# Editing an antibody Fv against a PTS EIIB type-3 domain

A tyrosine on a loop, ringed by nonpolar heavy-chain side chains in the starting model, was the landmark of this site. The target was a PTS EIIB type-3 domain-containing protein from Erysipelotrichales, and the binder was an antibody Fv. Nothing was measured: the structures and all effects on binding were computed, and are at best reasonable guesses.

Target sequence: MIKAILVCTQGMSTNIMKMKIEEAAKNDQKELDIQAVGLDELDTYLKGTDIVILGPQIKYAEKMIREQLDKVDSQILMMCMEPADFGLMRGTVVYQKMLDCLKQQ

Starting design: VH: QVQLVQSGAEVKKPGASVKVSCKAFGYTSTYTLVHWVRQAPGQGLEWVGWILIPSGDSKYAQKFQGRVTMTRDTSISTAYMELSRLRSDDTAVYYCARVPLTMSSALKVVWGQGTMVTVSS VL: DIQMTQSPSSVSASVGDRVTIACRASQDIYNFLNWYQQRPGKAPQLLIYAANNLESGVPSRFSGSGSGTDFTLTINSLQPEDFATYYCQQDAYEELTFGGGTKLEIK

Modelled complex:
């Protein structure tokens, strides 16, 4: 099972993206536990997380988030979603990029 | 609900510096991003930069790079923008705007009342 | 740097009218387009984010549409409090940019 966190600040759009990524994992017959959170909730979910995916609107906090992840577990992976992928709700594209990131570990 | 209160109007001579403050009331979380936006008289809105309150990291518009510094003091919930080497075309109302870094729909983007900075000889 | 072009620069309308305001980006900004309202002597207020999502507390007579480079703000059944200046703003890239504004005046 892959455990992922999606960090963003736009609740409705982020939940739609989360659902699209979940659908992609289901179609690929993969077990995925993905949570959509704001930056204020991130610490609550970090233990046991494999990868953190940043929405493009939170990219300015990338350095701070990486430091926060490293305090918990330096092996937690991080990727930033491309603006096009979020803006066009490309859940399958984001899902595949997540798998590629996990494989390069 | 949060309210942002900015420091009072300033009159400066060319070449001086100005430091505008933006204090938050009613919301104490450091999980916010503060933008600074200015508006010259009769003109549109112009982005100056942002500061990420939890870390103090900032990004400035290229036009202001080297003349602007954004800081904050989390102990008093206050963000600052300092603009140096002032010139007459820096005359504007300077606004702060606070963007919450949460997914709560109850928290909104909030603007300060603006600070008029007049640069004249 | 991204250029944001608004049209018209001003519009005269009556209470009850439907008004549309256009915003064009010099390059693809996908759906990363926000709309702001600024009443005279007041700070701007966010109306719409991500092209078509109403900010909390914004009346449903406001709507946004478009993607890519061409965007529209629509106000249905104009009210007296809607006479203000409207700005589009992109946040798809590192530097944010605003359109030049559209002043909506009472006829």
């Amino acid at each position: 099972m892959i455990k992922a966190i999606l960090v963003c600040t736009q609740g409705m759009s982020t939940n739609i993206m989360k659902m699209k990524i979940e659908e992609a994992a289901k179609n690929d017959q993969k077990e995925l536990d993905i949570q959509a959170v704001g930056l204020d909730e991130l610490d609550t979910y970090l233990k046991g997380t494999d990868i953190v995916i940043l929405g493009p609107q939170i990219k300015y906090a990338e350095k701070m988030i990486r430091e926060q992840l490293d305090k918990v577990d330096s092996q937690i992976l991080m990727m930033c979603m491309e603006p096009a992928d979020f803006g066009l709700m490309r859940g399958t594209v984001v899902y595949q990029k997540m798998l590629d990131c996990l494989k390069q570990q | 609900q949060v309210q942002l209160v900015q420091s009072g109007a300033e009159v400066k001579k060319p070449g001086a510096s100005v430091k505008v403050s933006c204090k938050a009331f009613g919301y104490t979380s450091t999980y916010t991003l503060v933008h600074w936006v200015r508006q010259a008289p009769g003109q549109g809105l112009e982005w100056v930069g942002w500061i990420l309150i939890p870390s103090g990291d900032s990004k400035y518009a290229q036009k202001f790079q080297g003349r602007v510094t954004m800081t904050r003091d989390t102990s008093i919930s206050t963000a600052y923008m300092e603009l140096s080497r002032l010139r007459s075309d820096d005359t504007a109302v300077y606004y702060c705007a606070r963007v919450p870094l949460t997914m709560s729909s109850a928290l909104k983007v909030v603007w300060g009342q603006g600070t008029m900075v007049t640069v004249s000889s | 740097d991204i250029q944001m072009t608004q049209s018209p620069s001003s519009v005269s309308a009556s209470v009850g009218d439907r008004v549309t305001i256009a915003c064009r980006a010099s390059q693809d900004i996908y759906n990363f387009l926000n709309w702001y309202q600024q009443r005279p002597g007041k700070a701007p207020q966010l109306l719409i984010y991500a092209a078509n999502n109403l900010e909390s507390g914004v009346p449903s007579r406001f709507s946004g549409s478009g993607s890519g480079t061409d965007f529209t703000l629509t106000i249905n059944s104009l009210q007296p409090e809607d006479f203000a200046t409207y700005y589009c703003q992109q946040d798809a890239y590192e530097e944010l940019t605003f359109g030049g504004g559209t002043k909506l005046e009472i006829k």

Binder residues carry the prefix H: (heavy chain) or L: (light chain), while target residues, such as that tyrosine, Y60, carry none. Numbering is sequential along each chain.

1. With H:M103F, in CDR-H3, predicted affinity stayed about where it was. The methionine had lain against G11, T14, A36, V37 and G38, a patch of small residues. Phenylalanine kept all but G38, and elsewhere L:F32 lost touch with G87. The patch apparently accepted a ring without rewarding it, and the starting design was retained.

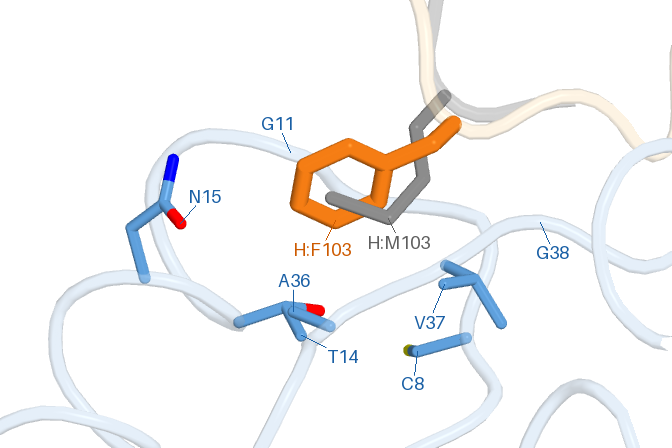
H:M103F near target G11, T14, A36, V37 and G38, with the old side chain gray, the new one orange and target residues blue. Each close-up shows one of several predicted models, with close polar atoms joined by dashes; the text follows the consensus of the predictions, so the two can differ.

2. For H:L33D+L:F32H, the predicted outcome was a large loss of affinity. H:L33, in CDR-H1, had rested on Y60, while L:F32, in CDR-L1, had covered P56, Q57, P83, F86 and G87. The variant could not be placed reliably on the target, so its contacts were unknown. Both edits made nonpolar contact residues more polar, but this step could not apportion the blame. The pair was dropped.

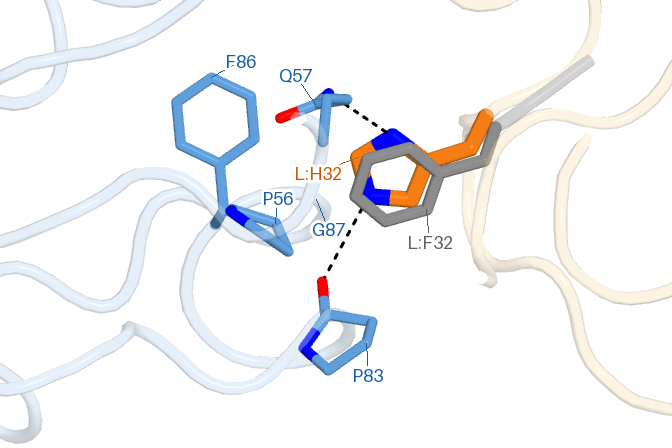
L:F32H with target P56, Q57, P83, F86 and G87.

3. Should H:L33I be made, recognition of the target was expected to continue essentially unaltered. Isoleucine met Y60 as leucine had, and no other contact changed. The tyrosine seemed to accept either shape of aliphatic side chain. The edit was not kept.

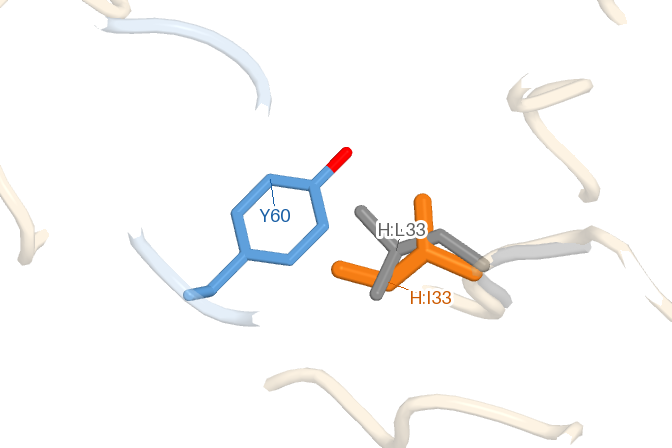
H:L33I beside target Y60.

4. In models of the complex, the H:L101Y variant bound far less favorably than the best design so far. This CDR-H3 leucine had sat among T9, L39, I58 and Y60, with its backbone hydrogen-bonded to that of L39. With tyrosine, no dependable arrangement of the complex emerged. A longer, rigid ring with a polar tip probably did not fit this largely nonpolar space, and leucine stayed.

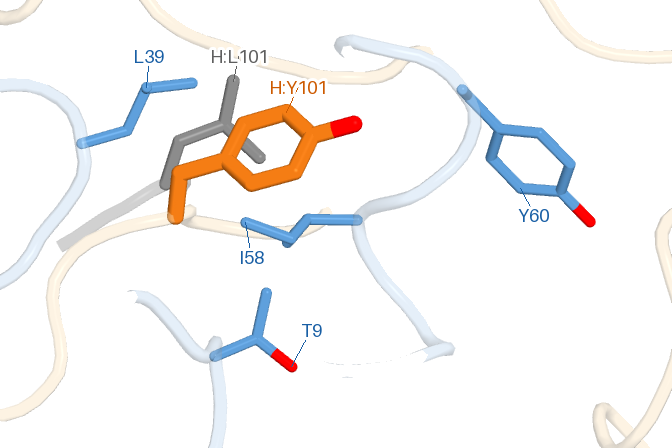
H:L101Y among target T9, L39, I58 and Y60.

5. H:L33V+L:N31F was predicted to be roughly neutral for binding. Valine preserved the contact with Y60, and the CDR-L1 phenylalanine touched G87 as asparagine had. Elsewhere, H:D57 gained a salt bridge to K63, L:Y30 reached G87, and H:M103 exchanged A36 for C8. Both edits may have been harmless, or one may have offset the other. The pair was set aside.

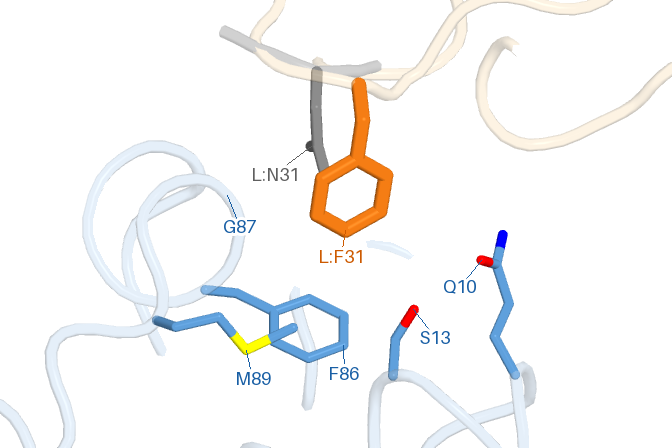
L:N31F with target Q10, S13, F86, G87 and M89.

6. With H:L33D alone, computed affinity fell sharply. Where leucine had pressed on Y60, aspartate left the binder without a credible position on the target. Since isoleucine and valine had both maintained that contact, the likely cost was burying a negative charge against the ring. The edit was rejected. It was enough to account for the loss in step 2, leaving the effect of L:F32H unknown.

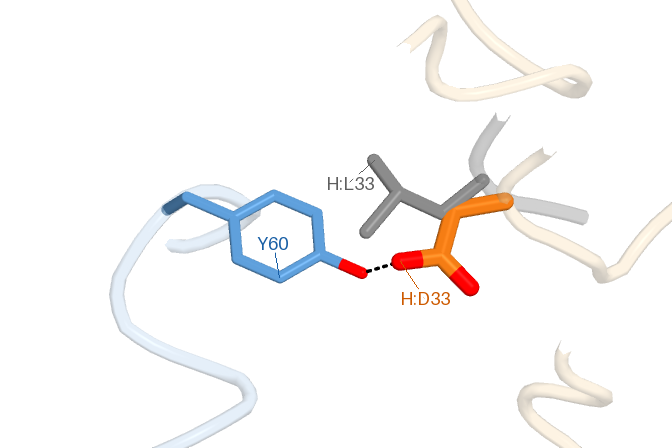
H:L33D beside target Y60.

7. For L:E94T, in CDR-L3, the predicted outcome was a gain of affinity. Glutamate had made no lasting contact, whereas threonine settled against K59 and Y60. L:D91 also gained a backbone hydrogen bond to K59, although H:L52 and H:L101 lost Y60 and L:F32 lost G87. A short, uncharged side chain with a methyl group plausibly suited the tyrosine ring and the lysine's hydrocarbon stem. This variant became the best design so far.

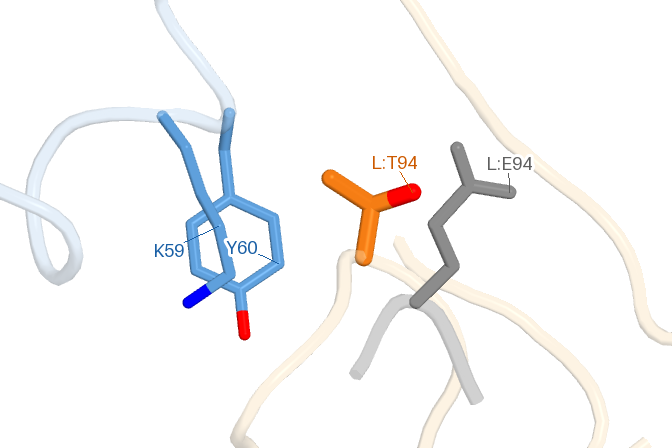
L:E94T with target K59 and Y60.

8. Should H:T102R be added in CDR-H3, recognition was expected to deteriorate. Threonine had leaned on D40. Arginine only grazed T9, G38 and D40, forming no salt bridge despite its complementary charge. H:S104 gained a backbone hydrogen bond with T9, and H:L52 and H:L101 regained Y60, but L:D91 and L:T94 both let go of K59. The lost contacts presumably outweighed the new ones, and threonine was retained.

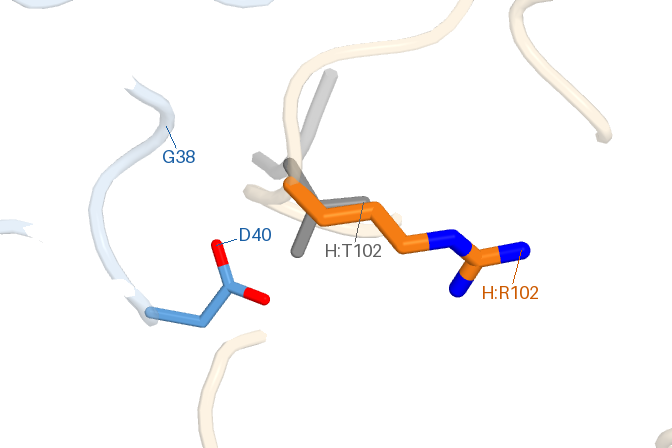
H:T102R near target G38 and D40.

9. In the modelled complex, the L:A92V variant bound more favorably than the best design so far. This CDR-L3 alanine had only brushed K59 and P83. Valine made full contact with P83, as did its neighbor L:Y93, while the hydrogen bond from L:D91 to K59 disappeared. A little more nonpolar bulk seemed to fill the gap beside the proline ring. The edit was carried forward with L:E94T.

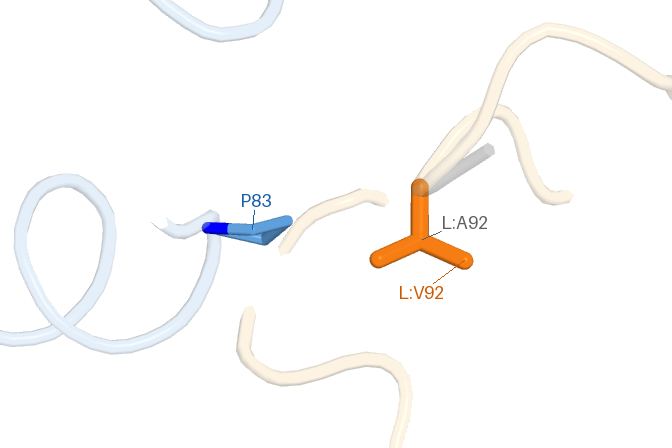
L:A92V beside target P83.

10. L:N31F, now without a partner edit, was predicted to be strongly detrimental to binding. Asparagine had touched only G87, while phenylalanine spread over F86, G87 and M89. L:Y30 gained G87, and H:L52 and H:L101 regained Y60, but H:L101 lost I58 and L:F32 lost P56. These contacts did not readily explain so large a drop. The contrast with step 5 may have reflected the altered CDR-L3 or the absence of H:L33V. The edit was discarded.

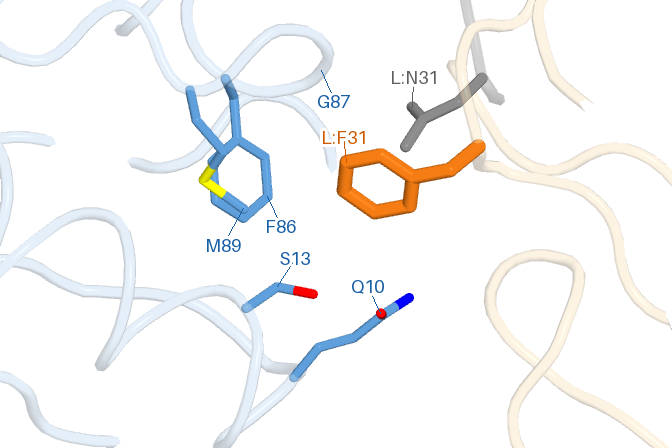
L:N31F near target F86, G87 and M89, with Q10 and S13 also drawn.

11. With H:L33V+H:M103L, predicted affinity rose. Valine stayed on Y60, and leucine kept methionine's contacts with T9, G11, T14, A36 and V37, giving up G38. H:H35 now lay against Y60 and hydrogen-bonded to it, and H:L52 returned to the same ring. The smaller valine may have let the tyrosine approach the histidine, but neither edit was tested alone, so the credit belonged to the pair. Both were carried forward.

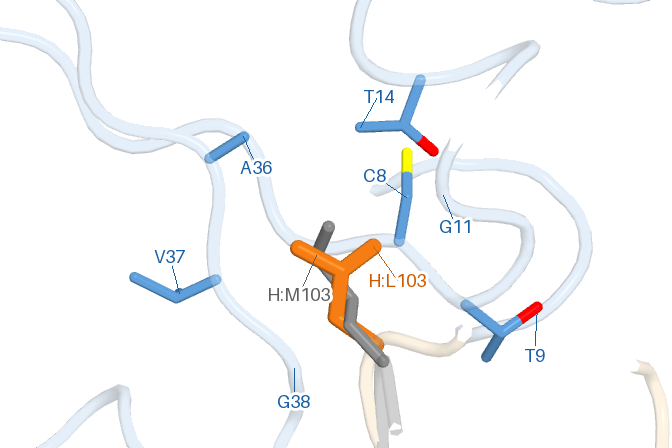
H:M103L among target T9, G11, T14, A36, V37 and G38.

12. For L:Y93D, in CDR-L3, the prediction was little or no change in affinity. The tyrosine's contact with P83 gave way to a salt bridge between aspartate and K59. The ion pair apparently repaid the lost packing and no more, perhaps because charged groups must shed water to meet. Tyrosine was retained.

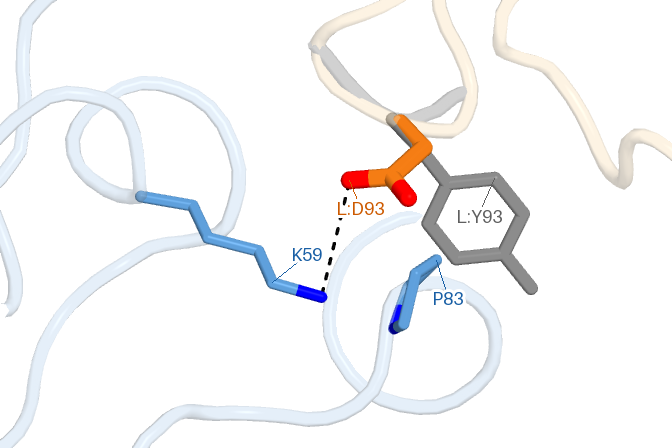
L:Y93D with target K59 and P83.

13. Should L:V92W be made, recognition was expected to deteriorate severely. Tryptophan still touched P83, as valine had, but L:Y30 and L:Y93 both lost their hold on that proline. The bulky indole probably crowded them away. Taken with step 9, this suggested a space that alanine underfilled and tryptophan overfilled. Valine stayed.

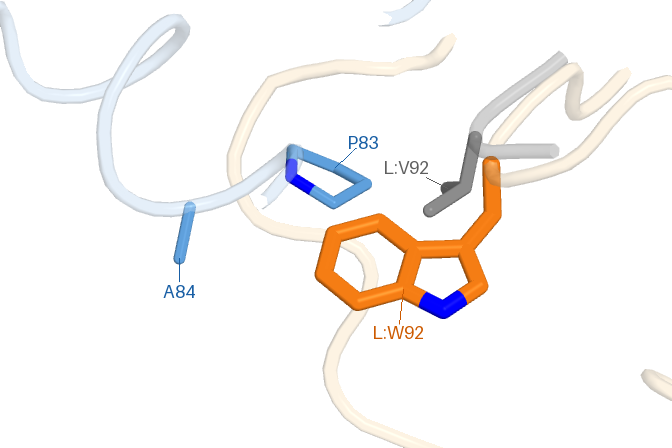
L:V92W near target P83 and A84.

14. As modelled, the H:L52F+H:L101D variant bound much less favorably than the best design so far. In CDR-H2, phenylalanine kept leucine's contacts with Y60, A61 and M64 and added L39. Aspartate gave up both the packing and the backbone hydrogen bond with L39, and sat close to the likewise negative D40. H:H35 parted from Y60 and H:S55 from M64, although H:Y31 reached M64, L:F32 reached Q57 and L:N31 hydrogen-bonded to the G87 backbone. Charge repulsion was a plausible cause, but neither edit was isolated. Both were dropped.

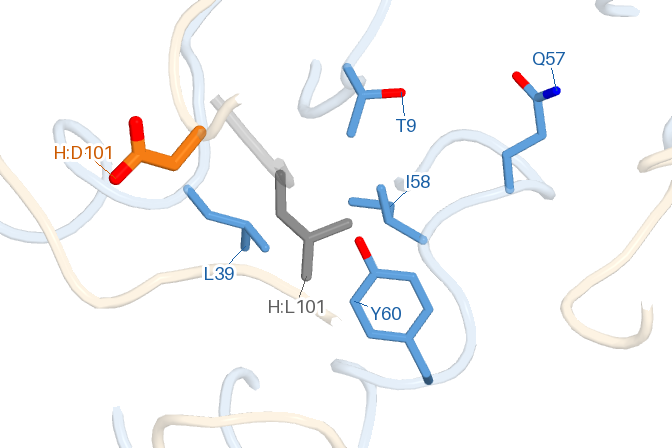
H:L101D among target T9, L39, Q57, I58 and Y60.

15. H:S105R, in CDR-H3, was predicted to be about neutral relative to the best design so far. Serine had scarcely reached G11, whereas arginine lay against M12. The added contact may have been offset by the cost of ordering a long, flexible side chain. The edit was not adopted.

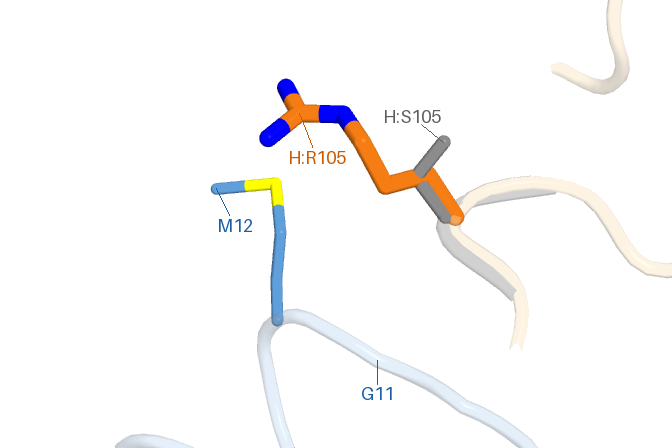
H:S105R near target G11 and M12.

The best design overall came from step 11 and carried H:L33V+H:M103L+L:A92V+L:E94T. It was predicted to bind far better than the starting design, and its interface was modelled with confidence.

Final design: VH: QVQLVQSGAEVKKPGASVKVSCKAFGYTSTYTVVHWVRQAPGQGLEWVGWILIPSGDSKYAQKFQGRVTMTRDTSISTAYMELSRLRSDDTAVYYCARVPLTLSSALKVVWGQGTMVTVSS VL: DIQMTQSPSSVSASVGDRVTIACRASQDIYNFLNWYQQRPGKAPQLLIYAANNLESGVPSRFSGSGSGTDFTLTINSLQPEDFATYYCQQDVYTELTFGGGTKLEIK

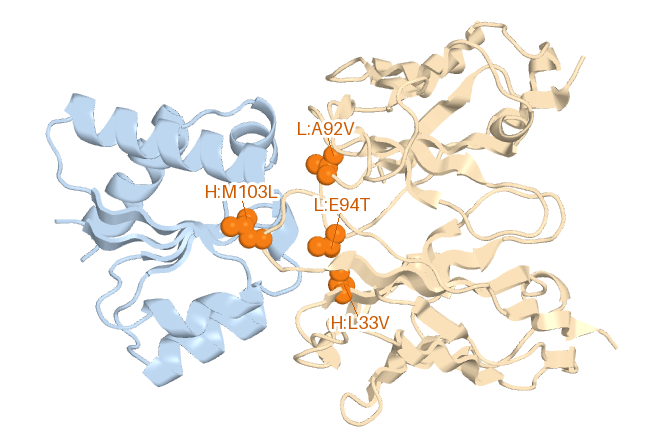
The whole final complex, with the target pale blue, the binder pale orange and side chains that differ from the start as orange spheres.

The predictions favored close-fitting, uncharged side chains in three areas. Around Y60, these were a small aliphatic residue at H:33, the hydrogen-bonding H:H35, the nonpolar H:W50 and H:L52, and threonine rather than glutamate at L:94. Along CDR-H3, the favored design placed H:L101 on L39, the compact H:T102 on D40, and H:L103 over the small residues around G11 and V37, where other hydrophobic side chains also fitted. Backbone hydrogen bonds from H:L101 and H:S104 supported that loop. At P83, the predictions favored a valine-sized residue at L:92, leaving room for L:Y30, L:F32 and L:Y93.

They argued against aspartate at H:33 and, less certainly, at H:101, against arginine at H:102, and against large rings at H:101, L:92 and, in at least one background, L:31. An extra salt bridge or peripheral contact did not by itself improve predicted binding, and the gains came with modestly sized side chains that suited the space available.